Student: What is the target, and where does the binder sit?

Tutor: It is a phosphopantetheine-binding protein from Sphingobacterium sp. ML3W, or possibly one domain of it. A nanobody sits on a largely helical patch, where hydrophobic side chains are bordered by charged ones. Structures and binding effects here are all predictions, as none of these binders has been made or tested.

Student: The target sequence is: MPDPDEGLLGTGTEYVGARNAVESLLVLIWEEVLGRSGIGIHDNFFDLGGNSLKAMELSLLVRKKIDAKIDLRKLFLHADIESLAAEIDHALWFGKADNVKTDDENKTYISV

The starting nanobody is: EVQLVESGGGLVQAGGSLRLSCVASGIIDDDSVLAWYRQPPGNERDWVATIYKTKGNYADSVKGRFTVSRDNAKNTLYLQMNSLEPEDTATYYCWDFGHKIWGQGTLVTVSS

The two are predicted to dock like this:
Amino acid sequence: MPDPDEGLLGTGTEYVGARNAVESLLVLIWEEVLGRSGIGIHDNFFDLGGNSLKAMELSLLVRKKIDAKIDLRKLFLHADIESLAAEIDHALWFGKADNVKTDDENKTYISV
Amino acid sequence: EVQLVESGGGLVQAGGSLRLSCVASGIIDDDSVLAWYRQPPGNERDWVATIYKTKGNYADSVKGRFTVSRDNAKNTLYLQMNSLEPEDTATYYCWDFGHKIWGQGTLVTVSS
């Protein structure tokens, strides 16, 4: 457990903010569901006070807001926003018009 | 059928400000999840900001300088851009997560 007063100031739990739209949405939804602020993408849902009921509420909100289905078993295995956002981005991206990949001719990716 | 139309772009000096608007043909409400993206010339479209209910979240490169907001009565999403830098030069797009649609974009050019 890092002590913020030990040595240099501000060296507590590493905070990383949202880096893309799906991560930013998940931060905002998690803050709503958990009643907290300052949630980083590496924070663990269950360490922040999440439980099975709140996980179901989270999954319903994500489904409603962006038409993205999250697997609750994956949430229990990878309980952080970075991992969850990557699964959502990957599903949305491969479900779009970019069906054929080549190194040169078809590099157009649309991430949400 | 929902459509998004961005406006408010233009040429501005470094350090200046612009306010972009994104008007939706359908209803925007507090349950809508909306975002701004930008595409610098010759580059991919990058996330800028997301708004959900009253909370905004921002890419690190714009945090503290840009503010996202909405006016539900006008079905309009806003991006207030302050302290503009030449690196902010891009075509700015709004995105509606629920309807999965983009606007046509509005060009912002920041000269040094």
């Amino acid at each position: 457990m890092p002590d913020p007063d030990e040595g240099l100031l501000g060296t507590g739990t590493e905070y990383v903010g949202a880096r893309n739209a799906v991560e930013s949405l998940l931060v905002l939804i998690w803050e709503e569901v958990l009643g907290r602020s300052g949630i980083g993408i590496h924070d663990n849902f269950f360490d922040l006070g999440g439980n099975s009921l709140k996980a179901m509420e989270l999954s319903l909100l994500v489904r409603k807001k962006i038409d993205a289905k999250i697997d609750l078993r994956k949430l229990f295995l990878h309980a952080d926003i970075e991992s969850l956002a990557a699964e959502i981005d990957h599903a949305l991206w491969f479900g779009k018009a970019d069906n054929v990949k080549t190194d040169d001719e078809n590099k157009t990716y649309i991430s949400v | 059928e929902v459509q998004l139309v961005e406006s408010g772009g233009g040429l501005v000096q470094a350090g200046g400000s612009l306010r972009l608007s994104c008007v939706a043909s359908g209803i925007i409400d507090d349950d809508s999840v909306l975002a701004w993206y930008r595409q610098p010339p010759g580059n991919e479209r990058d996330w800028v900001a997301t708004i959900y209910k009253t909370k905004g979240n921002y890419a690190d490169s714009v945090k503290g300088r840009f503010t996202v907001s909405r006016d539900n009565a006008k079905n309009t999403l806003y991006l207030q851009m302050n302290s503009l830098e030449p690196e902010d030069t891009a075509t700015y797009y709004c995105w509606d997560f629920g309807h999965k649609i983009w606007g046509q974009g509005t060009l912002v050019t920041v000269s040094s």

The first step changes the binder's N to S at position 57, G to L at position 98 and K to N at position 100. N57 rests on target S24 and L28, G98 grazes target K65, and K100 hydrogen-bonds to the backbone of target I66. Would this disrupt binding?

Tutor: No, predicted binding looks undisturbed. L98 gains packing and a backbone hydrogen bond with target K65, while S57 and N100 largely let go. Gains may offset losses, and the starting design stays.

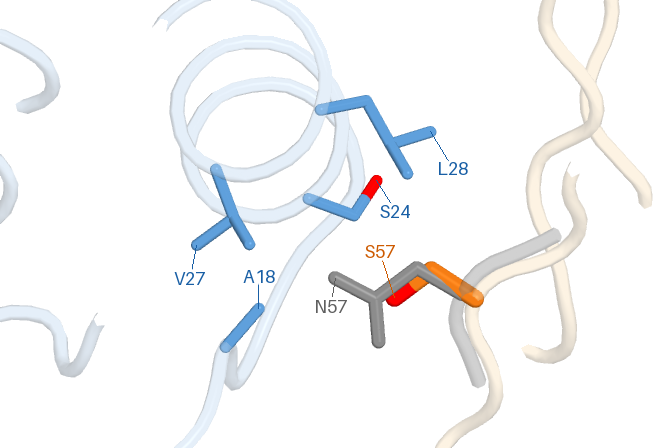
N to S at position 57, with the old side chain gray, the new one orange, and target A18, S24, V27 and L28 blue. Each close-up shows one of several predicted models, with close polar atoms joined by dashes; only those that persist from model to model count as bonds in the text.

Student: Next come Y to R at position 52, Y to D at position 58 and F to D at position 97. Y52 lies against target L28 and K65, Y58 brushes target A18, and F97 covers target A21, L25, I66 and V112. Harmful or helpful?

Tutor: Very harmful, the prediction suggests. No reliable binding pose emerges. Putting charges against hydrophobic surface is a likely cause, though no single substitution can be blamed.

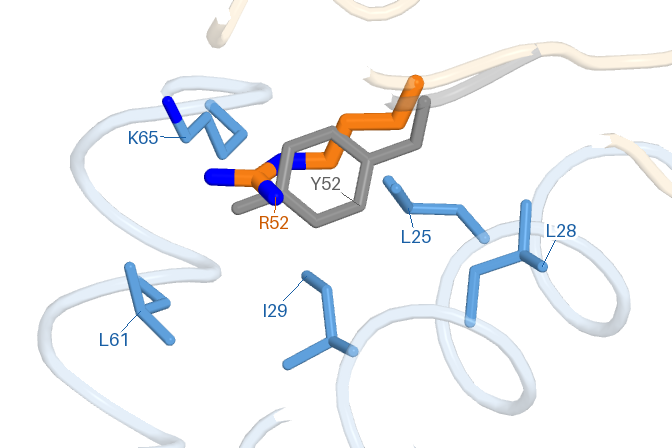
Y to R at position 52, overlaid on the earlier pose beside target L25, L28, I29, L61 and K65.

Student: Binder T50 hydrogen-bonds to target S24 and touches target L28. Which direction does affinity move with T to R at position 50?

Tutor: Sharply downward, as modelled, with no convincing placement of the binder. Arginine is probably too long for the space threonine occupies.

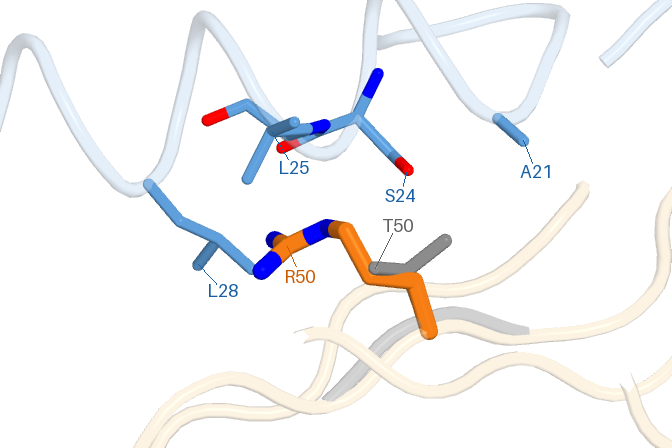
T to R at position 50, overlaid on the earlier pose beside target A21, S24, L25 and L28.

Student: Now take Y to N at position 52, G to D at position 56 and N to G at position 57. All three touch target L28, G56 only faintly; Y52 also meets target K65, and N57 target S24. Summarise the consequence.

Tutor: Greatly reduced predicted binding, without a dependable pose. Losing the aromatic ring may strip this CDR2 loop of its hydrophobic grip, but the other substitutions could contribute.

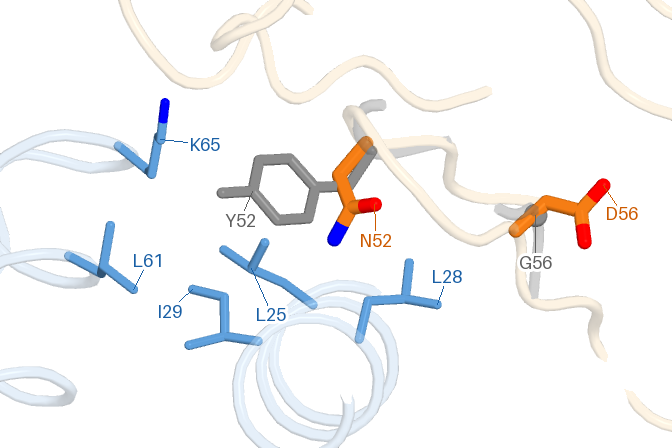
Y to N at position 52 and G to D at position 56, overlaid on the earlier pose near target L25, L28 and K65.

Student: With G to D at position 56 alone, where glycine skims target L28, is binding tightened or loosened?

Tutor: Seemingly neither, in the model, so it is not kept. D56 still skims L28. Binder K55 gains packing against target E31, while the K53 salt bridge to target E32 and the W102 contact with target I110 disappear. This points to positions 52 and 57, or the combination, for the previous loss.

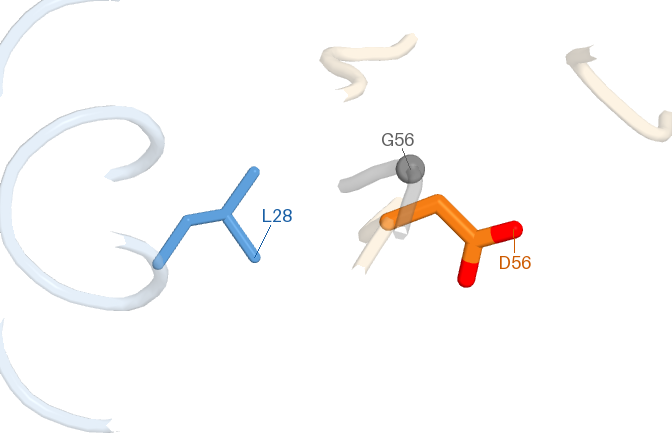
G to D at position 56, with target L28.

Student: Binder F97 covers target A21, L25, I66 and V112, and K100 bonds to the backbone of that I66. Do F to H at position 97 and K to H at position 100 improve binding?

Tutor: No, it is predicted to bind far worse, and its placement is uncertain. Position 100 has already tolerated asparagine, so the likelier problem is polar histidine replacing phenylalanine on a hydrophobic patch.

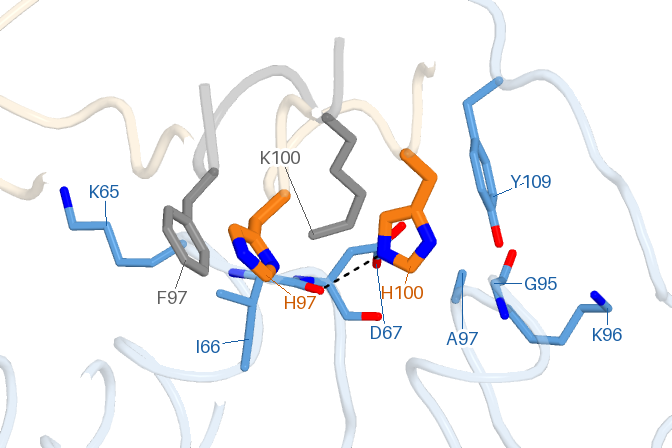
F to H at position 97 and K to H at position 100, with target residues including K65, I66 and D67.

Student: Would T to E at position 50 disrupt binding, given threonine's hydrogen bond to target S24 and contact with target L28?

Tutor: Yes, computed binding weakens. E50 keeps the S24 bond and adds packing and a backbone hydrogen bond at target L25. However, binder F97 loses L25, and K53 loses its bridge to target E32. A longer, charged side chain may cost its neighbours more than it gains.

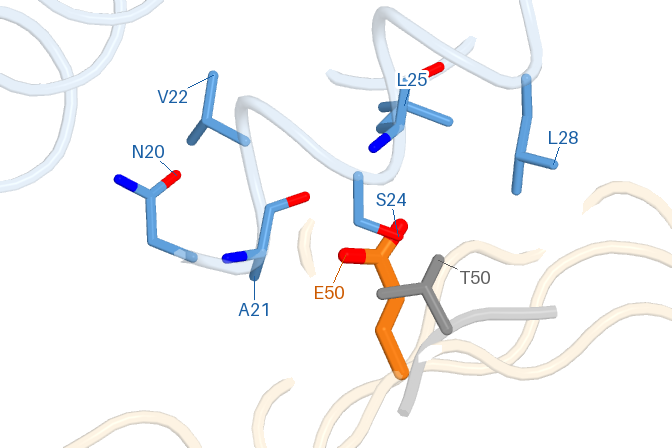
T to E at position 50, with target residues including S24, L25 and L28.

Student: Consider G to L at position 56 and F to V at position 97. G56 just reaches target L28, while F97 spans target A21, L25, I66 and V112. Harmful or helpful?

Tutor: Harmful, according to the prediction. V97 reaches only target I66, L56 finds no lasting partner, and binder K100 loses its hydrogen bond. Valine is hydrophobic but probably too small to replace the ring, although its effect is not isolated.

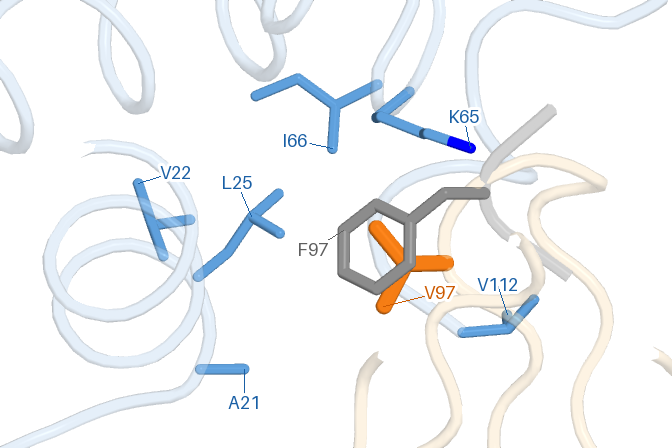
F to V at position 97, with target residues including A21, L25, I66 and V112.

Student: Binder Y52 contacts target L28 and K65, and K100 bonds to target I66. Where does affinity move with Y to F at position 52 and K to S at position 100?

Tutor: Nowhere; predicted affinity stays put. F52 additionally reaches target I29 and E32, but S100 loses the bond and binder F97 slips off I66. The tyrosine hydroxyl appears dispensable. The starting sequence remains the best design so far.

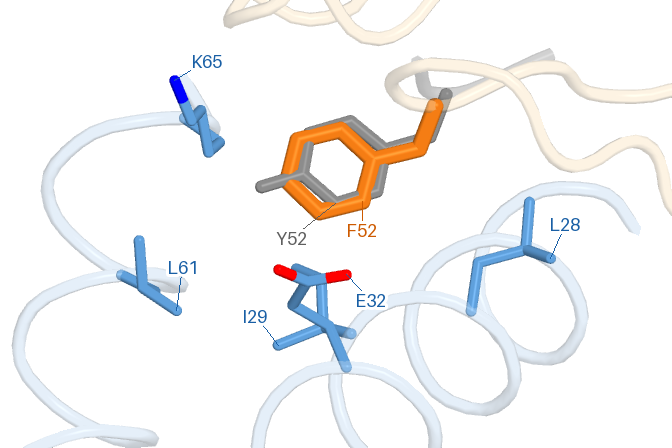
Y to F at position 52, with target L28, I29, E32, L61 and K65.

Student: Next are K to R at position 55, G to T at position 56 and G to K at position 98. K55 lies on target L28 and pairs with target E31; the glycines graze target L28 and K65, respectively. Summarise the consequence.

Tutor: Enhanced predicted binding, so all three carry forward. R55 lies along target L28, E31 and E32, forms a salt bridge with E32, and hydrogen-bonds to the backbones of target E31 and R36. T56 and K98 make only marginal contact. Arginine's broad head, with several hydrogen-bond donors, plausibly suits this acidic edge, but the credit belongs to the group.

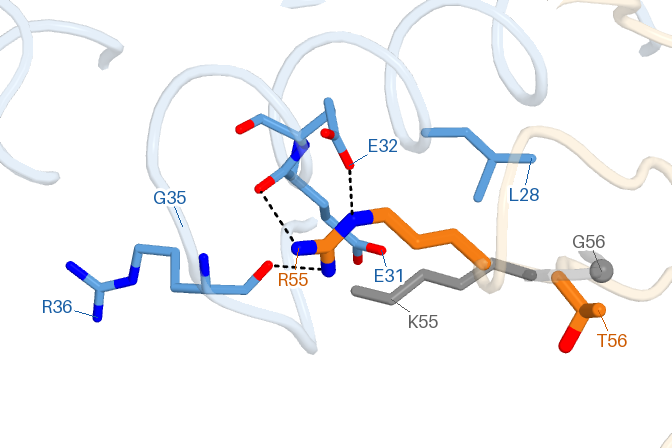
K to R at position 55 and G to T at position 56, with target L28, E31, E32, G35 and R36.

Student: The binder's new K98 hardly reaches target K65. With K to F at position 98, is binding tightened or loosened?

Tutor: Neither, by the look of the model, and lysine stays. F98 leans on target K64 and makes a backbone-to-backbone hydrogen bond with K65. These added contacts bring no evident benefit.

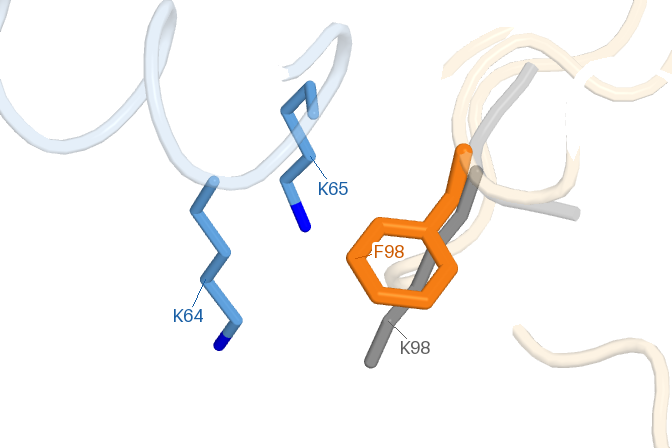
K to F at position 98, with target K64 and K65.

Student: Binder N57 sits against target S24 and L28. Does N to R at position 57 make it bind better?

Tutor: No, it is expected to bind worse. R57 retains both contacts and forms a salt bridge with target E31. But binder R55 loses its bridge to target E32, and Y52 trades packing on target I29 for a hydrogen bond to E32. The two arginines may compete for the same acidic edge.

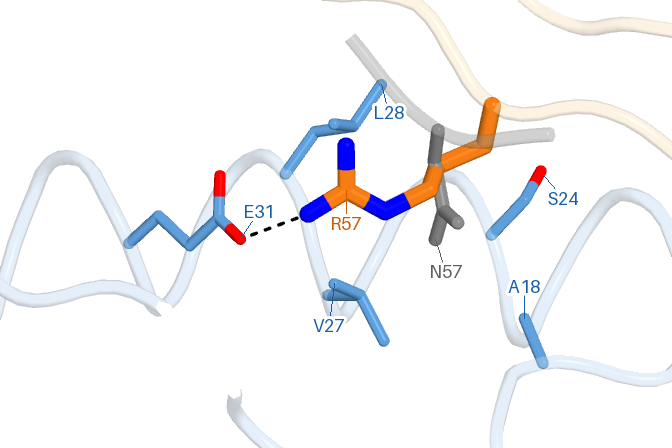
N to R at position 57, with target residues including S24, L28 and E31.

Student: Take V to W at position 33, Y to W at position 52 and F to W at position 97. Currently V33 touches target L25 and K65; Y52 target L28, I29, E32 and K65; and F97 target A21, L25 and I66. Would this disrupt binding?

Tutor: Yes, modelled binding falls. W33 meets target L25 and I66, W52 adds target L61, and W97 exchanges L25 for target V22. The binder shifts, and its N57 leaves target S24. Three large rings together may crowd the interface.

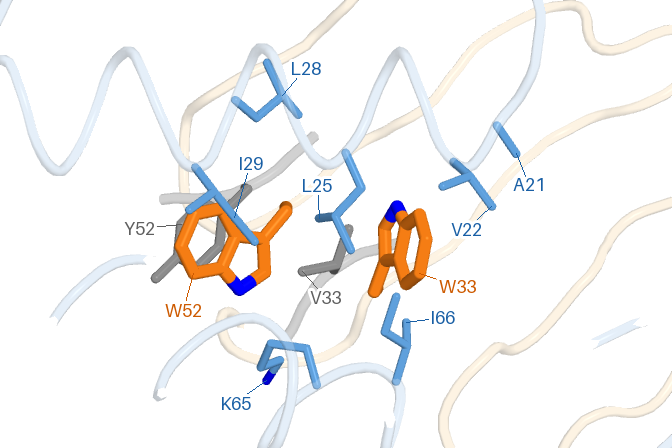
Y to W at position 52 and V to W at position 33, with target residues including L25, L28, I29 and I66.

Student: Is N to A at position 57, replacing the asparagine against target S24 and L28, harmful or helpful?

Tutor: Helpful, the model suggests, and it joins the best design so far. A57 keeps only the L28 contact, so contacts alone don't explain the gain. Perhaps a methyl group sits more comfortably beside leucine than a polar amide that must shed water.

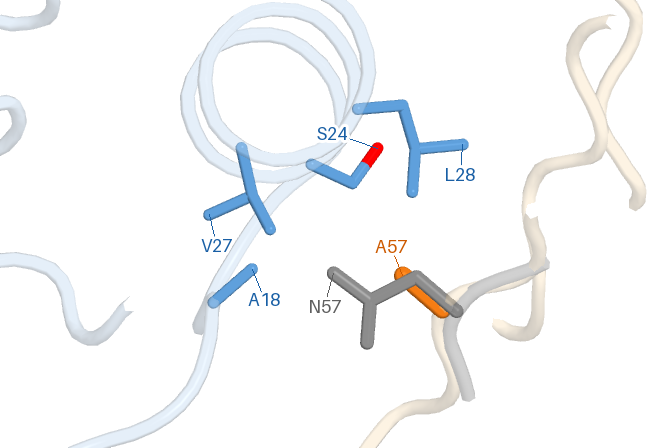
N to A at position 57, with target A18, S24, V27 and L28.

Student: Binder Y58 brushes target A18, and K98 now shares a backbone hydrogen bond with target K65. Which way does affinity move with Y to F at position 58 and K to R at position 98?

Tutor: Computed affinity holds level, and neither is kept. F58 still brushes A18, while R98 only grazes K65. Both side chains probably contribute little.

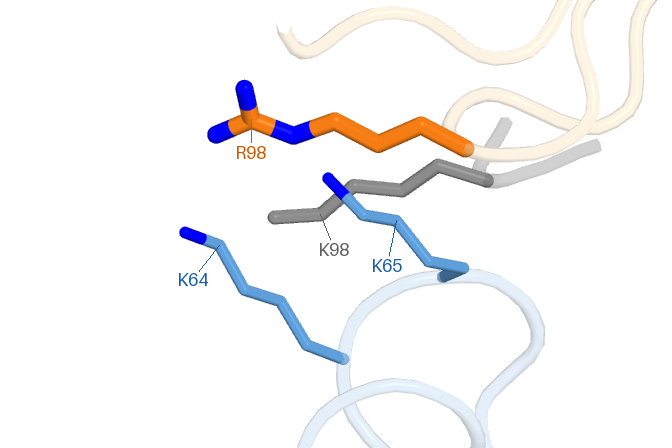
K to R at position 98, with target K64 and K65.

Student: Binder V33 meets target L25 and K65, and Y52 meets target L28, I29, E32 and K65. Summarise the consequence of V to P at position 33 with Y to W at position 52.

Tutor: Enhanced binding is predicted, and both carry forward. P33 keeps valine's partners, while W52 leaves K65 and spans target L25, L28, I29, E32 and L61. The pose adjusts: binder K53 gains a salt bridge to E32, though F97 loses target I66 and R55 loses target R36. Compact proline may leave tryptophan room that the triple-tryptophan variant lacks, but neither substitution appears alone.

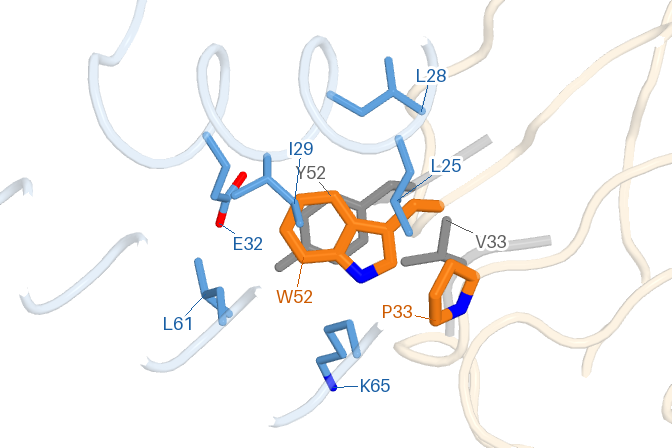
Y to W at position 52 and V to P at position 33, with target L25, L28, I29, E32, L61 and K65.

Student: Binder H99 has no persistent contact with the target. With H to N at position 99, is binding tightened or loosened?

Tutor: Seemingly neither, as computed. N99 finds no partner either, which probably explains the indifference. Histidine stays.

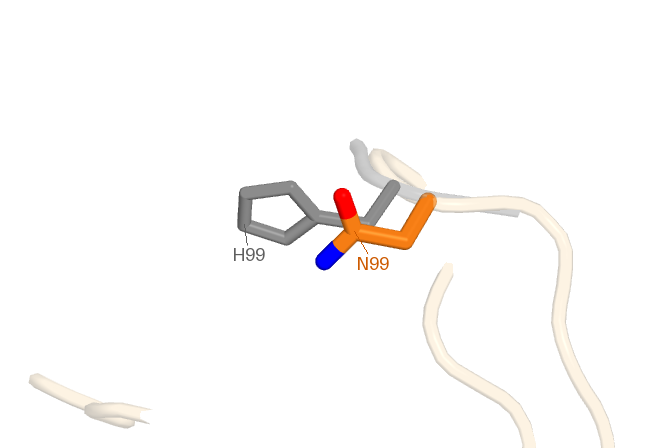
H to N at position 99, with no target residue near enough to draw.

Student: Binder D29 and S32 also lack stable target contacts. Do D to P at position 29 and S to A at position 32 improve binding?

Tutor: No, predicted binding stays about the same, and neither is adopted. Both new residues remain disengaged. Binder D31 loses its backbone hydrogen bond to target K65, apparently at little cost.

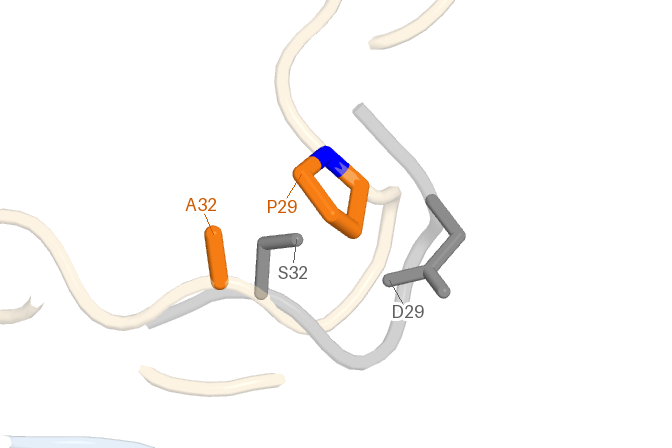
D to P at position 29 and S to A at position 32, with no target residue near enough to draw.

Student: Which design comes out best overall?

Tutor: The one carrying P33, W52, R55, T56, A57 and K98. It is predicted to bind far better than the start, with a confidently modelled interface.

Its sequence is: EVQLVESGGGLVQAGGSLRLSCVASGIIDDDSPLAWYRQPPGNERDWVATIWKTRTAYADSVKGRFTVSRDNAKNTLYLQMNSLEPEDTATYYCWDFKHKIWGQGTLVTVSS

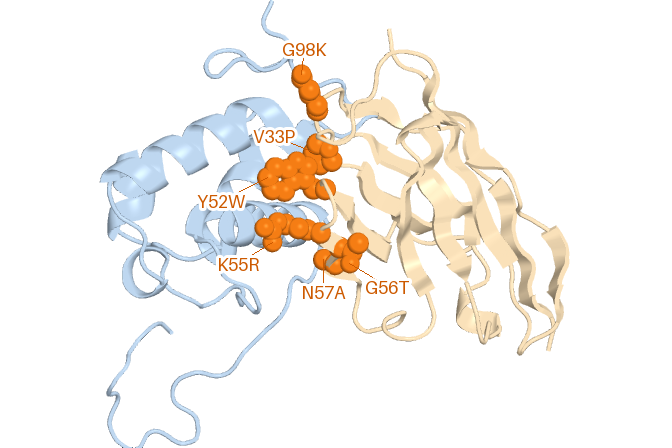
The final complex, with the target pale blue, the binder pale orange and side chains that differ from the start as orange spheres.

Student: So what does this target want from a binder?

Tutor: The predictions favor aromatic cover for its hydrophobic helical surface. That means a ring at binder position 52 over target L25, L28, I29 and L61, best as tryptophan paired with proline at 33, and phenylalanine at 97 against target A21 and L25. The framework's Y37 and W47, never varied here, add packing around target A21.

Around that core, they favor complementary charges: binder R55 against target E31 and E32, K53 against target E32, and D31 against target K65. Small side chains suit the space near target S24 and L28, with threonine at binder position 50 and alanine at 57. Binder positions 56, 98, 99 and 100 appear more forgiving.

They argue against long charged residues at 50, arginine at 57 beside R55, small or polar replacements for the rings at 52 and 97, and tryptophans at 33, 52 and 97 together. A new hydrogen bond or salt bridge has to be weighed against the contacts it displaces.